A valine on a strand near the N-terminus sits at the heart of this site, with acidic residues and a pair of prolines close by. It belongs to our target, a phospholipase/carboxylesterase/thioesterase domain-containing protein from Streptomyces.

Target sequence: MELEVEVVDPPGRPYATVIWLHGMGQDSGALVPVAEQSGLTSPDAGVRHVFPRAPRQSPGLAGGVPARAWFRQRVFALKHADLPTLLATERALHELLLAESALTGSKRVLLAGFSQGASMALITALRHPERLGGLILYDAFLTGELPLADTRSPANADLPVWIGQGRFDWIVPLAVGESVRDLLNSWEQPLSWHVYYDYPNNHEPFSGAAADLRAFFDEVAPGAGGPE

Starting nanobody: QWQLVESGGGLVQAGGSLRLSCTASGFTVSSNNMGWYRQTAGNEREWVAFINFAGSTYYADSVKGRFTISRDNAKNTVYLQMNSLKPEDTAVYYCAAQRARLTVSSERERYWGQGTPVTVSS

Computed backbone of the complex, before any changes:
């Protein structure tokens, strides 16, 4: 399968790329405001932004209504992903990462995700055969269907990871985000962990995180704002 | 076939205003990334203003506060409102488009109009 993407390029040759994976039920444009609020979409930042669109998944998940999702999930069961659809999406994302790496070099490609998109970003980045620039997760969770610990690629063992968590997100509660943090810490993955109080009760991705995201990007992709 | 036609250029006194128009055919301006560039003789094209597929606008420092990019989806047209013009704004102005919606294997290219000359006299 080949993913459809929406793209914003800088006016010149891109210095770095960020790929943004939206949440279940969202569309490719959902994370555009996040990229904008972080200042990364300014043309003089020299950053290419790629917003893949998750495929519509067959009914039978959340009440049988087709929704855009990176993988099928049983109703409200964050740990129970449909492995065949997850692996199909992962294969497509590896192809996308390879294509984007050919443009800017793999160490200048970052993968970002919200909710189900964060789960998919985590799996894909840690299993990717080339060293990426960074991994950005917001309201992330682990699925139990894939043995991530045993299938991680050594290429990204030192990949910097930024995790943001909404304090009051009842869909992905704080304890779920803490489980992701604790697992990555147990592997000694380079990690920063942030809790945000600004946005209870909704799916507002990366609420309150704009400055912290920009700082993380500048740390892992130095020179993005350098001389043109 | 993606096509862009600029209009609205001309001669204007310093401090004056012009509005450039760029009418698109073969695609929808509101679904794509659109921009204005300018070029003086012997130099490379430089970007001036940009509006992305989500509607967000950006400006080069040299024009910020003086120029405004906008679009009219019903007319499939992008505008550049140029106020407080200076002699250094003299250039050929080009409208540009880039596909916002792609697949992994899609070629990336920028489409250009033929340009509209702007001269700002002292």
């Amino acid at each position: 399968m080949e993913l459809e993407v929406e793209v914003v390029d800088p006016p010149g040759r891109p210095y770095a790329t960020v790929i943004w994976l939206h949440g279940m039920g969202q569309d490719s444009g959902a994370l555009v405001p996040v990229a904008e609020q972080s200042g990364l979409t300014s043309p003089d930042a020299g950053v290419r932004h790629v917003f893949p669109r998750a495929p519509r998944q067959s009914p039978g998940l959340a009440g049988g209504v087709p929704a855009r999702a990176w993988f099928r999930q049983r109703v409200f069961a964050l740990k129970h992903a449909d492995l065949p659809t997850l692996l199909a999406t992962e294969r497509a994302l590896h192809e996308l990462l390879l294509a984007e790496s050919a443009l800017t070099g793999s160490k200048r490609v970052l993968l970002a995700g919200f909710s189900q998109g964060a789960s998919m970003a985590l799996i894909t980045a840690l299993r990717h055969p080339e060293r990426l620039g960074g991994l950005i997760l917001y309201d992330a969770f682990l699925t139990g269907e894939l043995p991530l610990a045993d299938t991680r690629s050594p290429a990204n063992a030192d990949l910097p990871v930024w995790i943001g968590q909404g304090r009051f997100d009842w869909i992905v509660p704080l304890a779920v985000g803490e489980s992701v943090r604790d697992l990555l810490n147990s592997w000694e993955q380079p990690l920063s962990w942030h809790v945000y109080y600004d946005y209870p009760n909704n799916h507002e991705p990366f609420s309150g995180a704009a400055a912290d995201l920009r700082a993380f990007f500048d740390e892992v992709a130095p020179g993005a704002g350098g001389p043109e | 076939q993606w096509q862009l036609v600029e209009s609205g250029g001309g001669l204007v006194q310093a401090g004056g205003s012009l509005r450039l128009s760029c009418t698109a055919s073969g695609f929808t301006v509101s679904s794509n990334n659109m921009g204005w560039y300018r070029q003086t003789a012997g130099n490379e094209r430089e970007w001036v203003a940009f509006i992305n597929f989500a509607g967000s606008t950006y400006y080069a420092d040299s024009v910020k506060g003086r120029f405004t990019i906008s679009r009219d989806n019903a007319k499939n047209t992008v505008y550049l409102q140029m106020n407080s013009l200076k002699p250094e704004d003299t250039a050929v102005y080009y409208c540009a488009a880039q596909r916002a919606r792609l697949t992994v294997s899609s070629e990336r290219e920028r489409y250009w109009g033929q340009g509209t000359p702007v001269t700002v006299s002292s």

That valine is V8, numbering each chain sequentially rather than by an antibody scheme. The binder's CDR2 covers it, CDR3 pairs with the backbone of target V5 and V7, and the framework rests on target P11 and P43. Every structure and outcome here is computed, and none comes from a binding experiment.

## Trial 1: Position 100

What does A100->S do in the binder's CDR3?

Result: It is predicted to be neutral, and the starting design remains the running best. Serine keeps the backbone hydrogen bond with target V7 and adds a bond to E6, to no evident advantage.

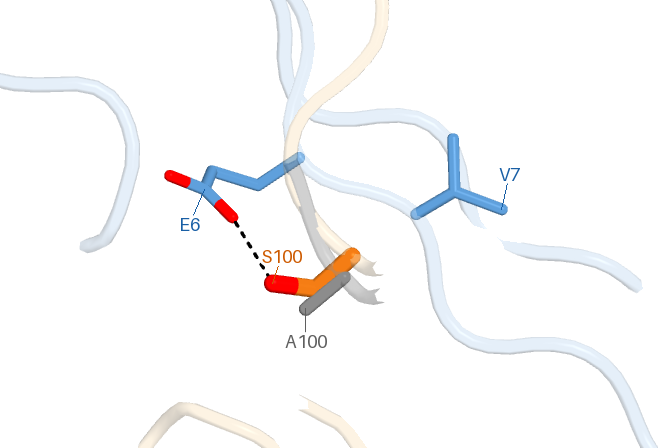
A100->S beside target E6 and V7, with the old side chain gray, the new one orange and target residues blue. Only one of the repeated predictions is pictured each time, with dashes for its possible hydrogen bonds; a bond that most other predictions lack is treated as absent in the text.

## Trial 2: Positions 53 and 54

How does CDR2 fare with F53->Y and A54->F?

Result: The pair ranks far better and becomes the running best. Where A54 only grazes target V32, F54 lies against V8, V32 and E36. Binder position 53 keeps target E6 but, in this model, leaves V8. Burying the valines plausibly helps, though the two replacements cannot be credited separately.

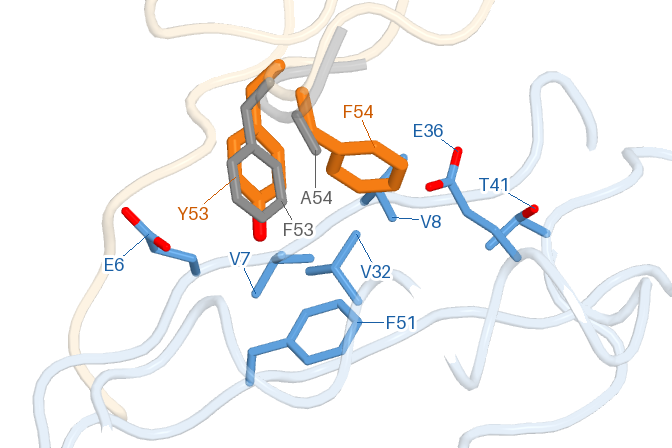
F53->Y and A54->F with target E6, V8, V32 and E36.

## Trial 3: Positions 31 and 103

What about S31->D in CDR1 with T103->Y in CDR3?

Result: This design outperforms the running best in silico, and both replacements carry forward. Binder Y103 spans target E2 and E4, where threonine reaches only E2, although neighboring V104 lets go of E2. Position 31 has no lasting contact either way, making tyrosine the likelier, but unproven, contributor.

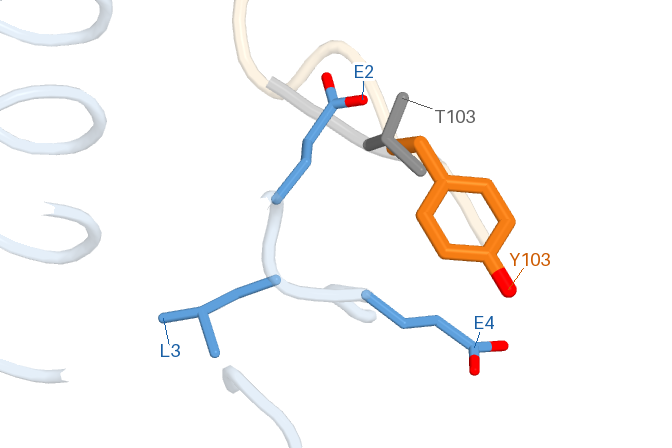
T103->Y with target E2, L3 and E4.

## Trial 4: Positions 54 and 105

What happens when the binder gains two charges, through F54->K and S105->D?

Result: The pair is strongly disfavored by the calculation, which finds no reliable placement for it. In the running best, F54 covers target V8, V32 and E36, and S105 hydrogen-bonds to target E100. Lysine may suit the valines poorly, and aspartate may repel the glutamate.

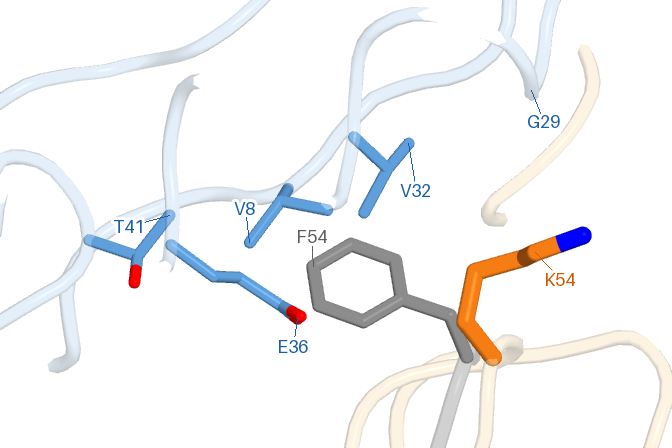
F54->K with target V8, V32 and E36.

## Trial 5: Positions 53 and 101

Suppose the binder's loops trade a ring and a positive charge, with Y53->K and R101->Y?

Result: The variant ranks far worse, and its position on the target is uncertain. In the running best, Y53 now hydrogen-bonds to target E6 and touches V8, while R101 forms salt bridges with target E4 and E6. Losing either grip on this acidic strand could be responsible.

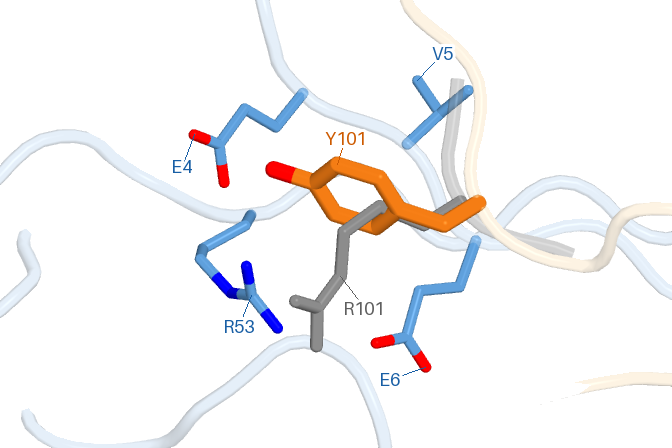
R101->Y with target E4, E6 and R53.

## Trial 6: Positions 33 and 101

And if R101->Y comes with N33->Y in CDR1?

Result: This is predicted to be strongly deleterious, with no trustworthy model of the complex. Binder N33 hydrogen-bonds to the backbone of target V7, where a ring may not fit. Suspicion also grows around the lost arginine, though it is not replaced alone.

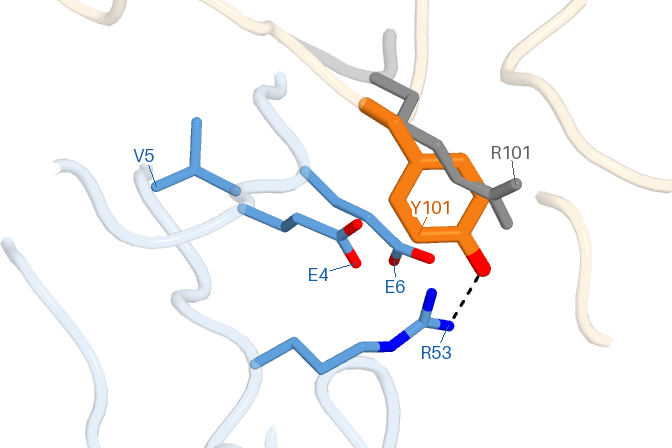
R101->Y beside target E4, V5 and E6.

## Trial 7: Positions 53 and 100

What comes of removing one binder hydroxyl and adding another, with Y53->F and A100->S?

Result: The design underperforms by a wide margin in silico. F53 still leans on target E6 and V8 but cannot hydrogen-bond to E6, while S100 retains the backbone bond with target V7. Since A100->S alone is neutral, the tyrosine hydroxyl is the likelier loss, although that comparison uses an earlier design.

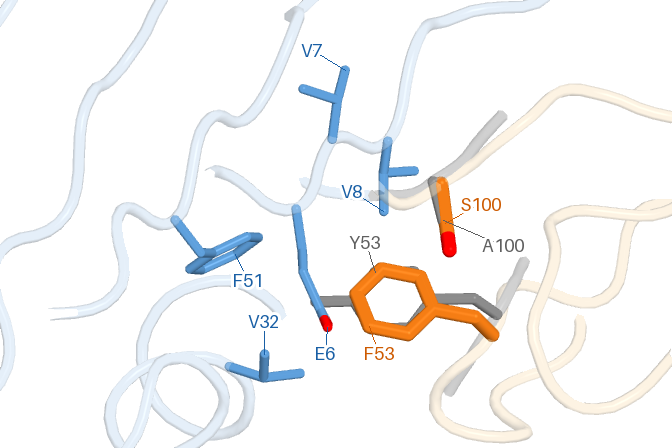
Y53->F and A100->S with target E6, V7 and V8.

## Trial 8: Positions 53 and 103

How do smaller polar side chains serve the binder, in Y53->H and Y103->N?

Result: They rank worse than the running best. H53 touches target E6 but gives up the hydrogen bond and the V8 contact. N103 keeps target E2 but loses E4, as does binder R101. Thinner coverage of the strand may explain the decline.

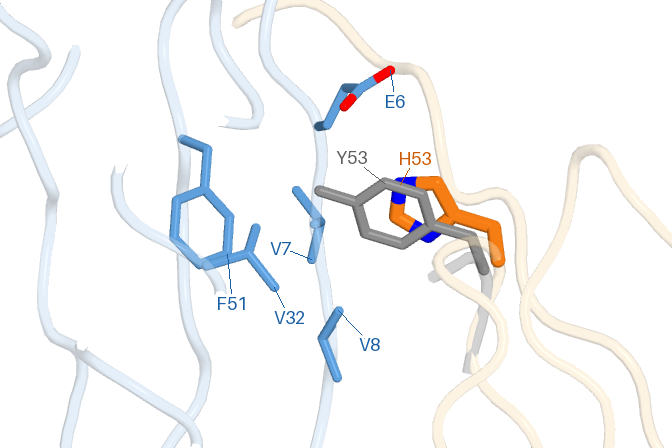
Y53->H with target E6 and V8.

## Trial 9: Positions 50 and 102

Where do F50->K in CDR2 and L102->W in CDR3 take the design?

Result: It is heavily disfavored by the calculation, and no dependable arrangement emerges. In the running best, F50 touches target V8, while L102 lies on target V7 and pairs with the V5 backbone. A buried charge or an oversized ring could each disturb that fit.

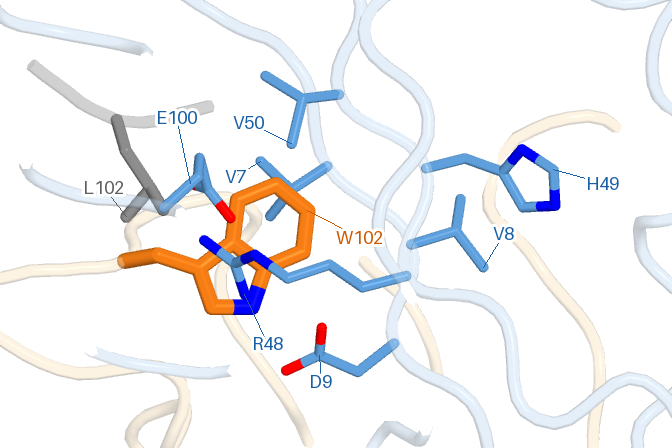
L102->W laid onto the earlier design's pose, near target V7, R48 and V50.

## Trial 10: Positions 53 and 101

What if the binder combines Y53->H with R101->F?

Result: The combination ranks far worse. H53 hydrogen-bonds to target E6 but lacks tyrosine's packing, and F101 rests against E6 without arginine's salt bridges. A hydrogen bond from position 53 therefore seems insufficient on its own.

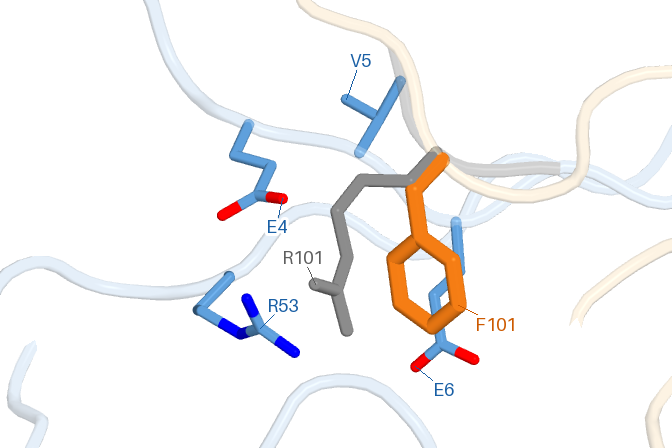
R101->F with target E4, E6 and R53.

## Trial 11: Positions 103 and 106

How does CDR3 respond to two leucines, Y103->L and S106->L?

Result: The variant underperforms the running best in silico. Leucine at binder position 103 merely brushes target E2, L3 and E4, and L106 loses even serine's faint contacts. Tyrosine's broad ring may cover the glutamates better than a branched side chain can.

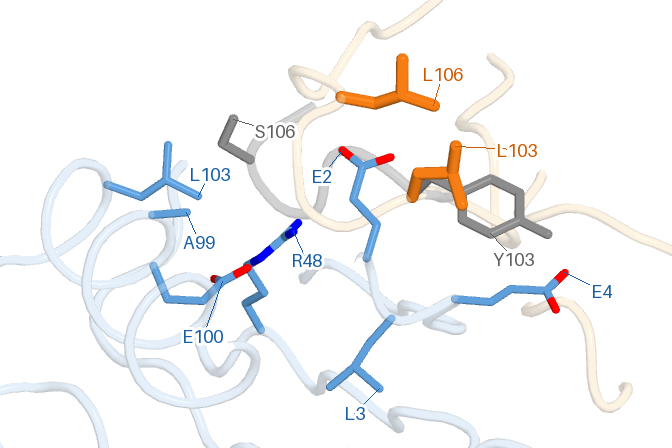
Y103->L and S106->L with target E2, E4, R48 and E100.

## Trial 12: Position 52

What does N52->Y do in CDR2?

Result: It is predicted to be beneficial and gives the new running best. Y52 keeps the contact with target V8 and also reaches T41, lying against it and hydrogen-bonding to its backbone. That reach apparently outweighs the costs: binder F50 leaves V8, binder Y37 loses a hydrogen bond to target P11, and binder D61 approaches the like-charged target D44.

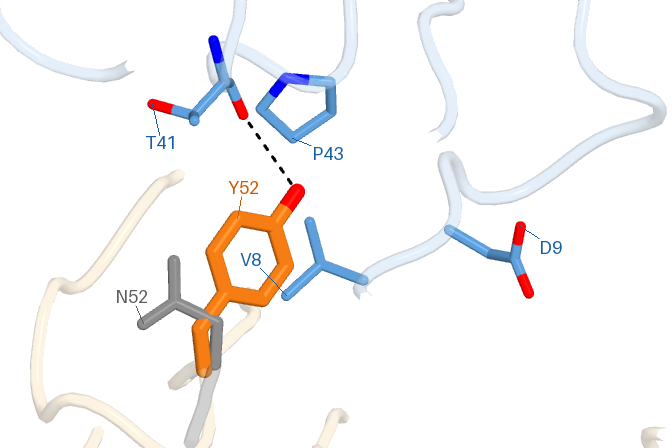
N52->Y with target V8, T41 and P43.

## Trial 13: Positions 52 and 54

What follows from Y52->R and F54->A in the same loop?

Result: The design ranks far worse and cannot be placed with confidence. Both replacements remove rings that cover target V8, one extending to T41 and the other to V32 and E36. Lost nonpolar packing is a reasonable guess at the cause.

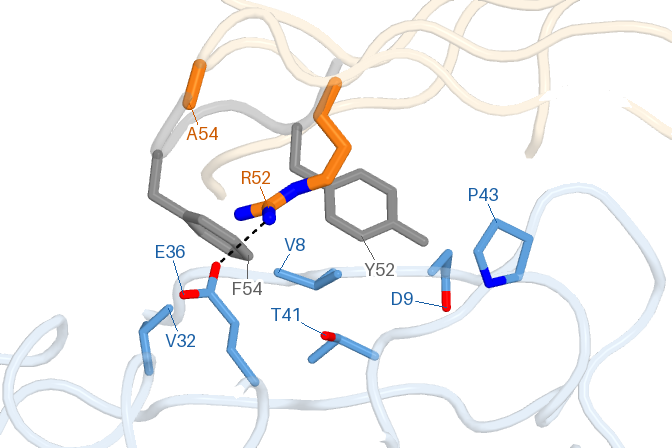
Y52->R and F54->A with target V8, V32, E36 and T41.

## Trial 14: Positions 52 and 108

How about Y52->L in CDR2 with R108->K in CDR3?

Result: The pair is disfavored by the calculation. L52 holds target V8 but loses T41. K108 keeps the positive charge yet lacks the salt bridge to target D9 and scarcely meets R48. Either loss may matter.

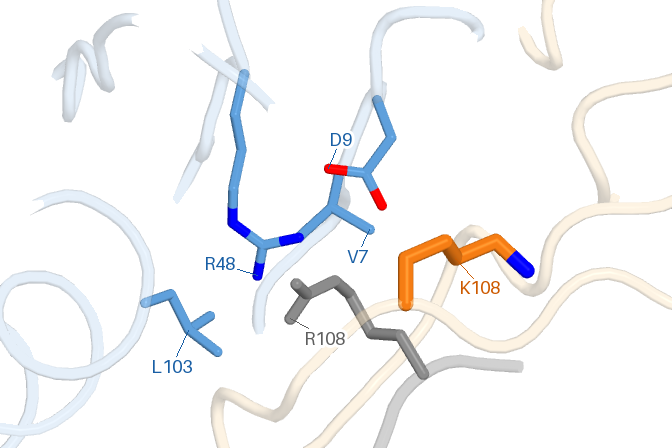
R108->K with target D9 and R48.

## What this target wants

The overall best is the design from trial 12. It carries S31->D, N52->Y, F53->Y, A54->F and T103->Y, ranks far better than the start, and has a confidently predicted interface.

Final sequence: QWQLVESGGGLVQAGGSLRLSCTASGFTVSDNNMGWYRQTAGNEREWVAFIYYFGSTYYADSVKGRFTISRDNAKNTVYLQMNSLKPEDTAVYYCAAQRARLYVSSERERYWGQGTPVTVSS

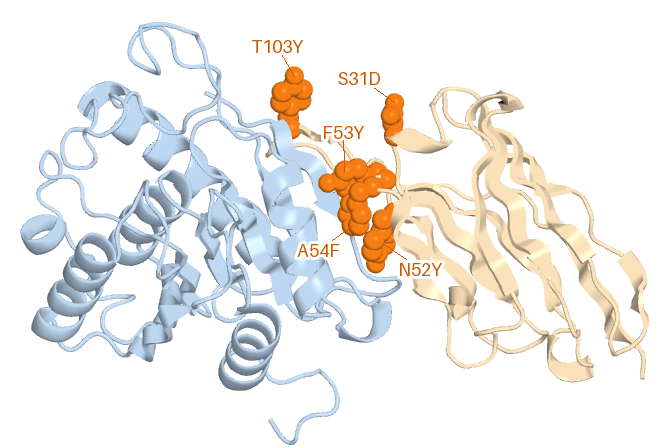
The final complex, with the target pale blue, the binder pale orange and side chains that differ from the start as orange spheres.

The predictions favor an aromatic CDR2 around target V8: binder Y52 reaching target T41, Y53 offering its hydroxyl to target E6, and F54 covering target V32 and E36. Of these, only Y52 is supported by a single replacement.

Along the acidic strand, they favor binder R101 by target E6, R108 by target D9, and a broad ring at 103 over target E2 and E4. Binder N33, A100 and L102 hold the strand's backbone, while W47, F50 and Y58 cover the patch around target P11 and P43.

The predictions disfavor designs that put positive charges in place of the CDR2 rings, shrink those rings or Y103, trade R101 for an aromatic, or add bulk at binder positions 33 or 102, though each warning rests on paired replacements. Overall, they favor a binder that pairs with the strand's backbone, covers its central valine with rings, and meets its acids with arginine and tyrosine.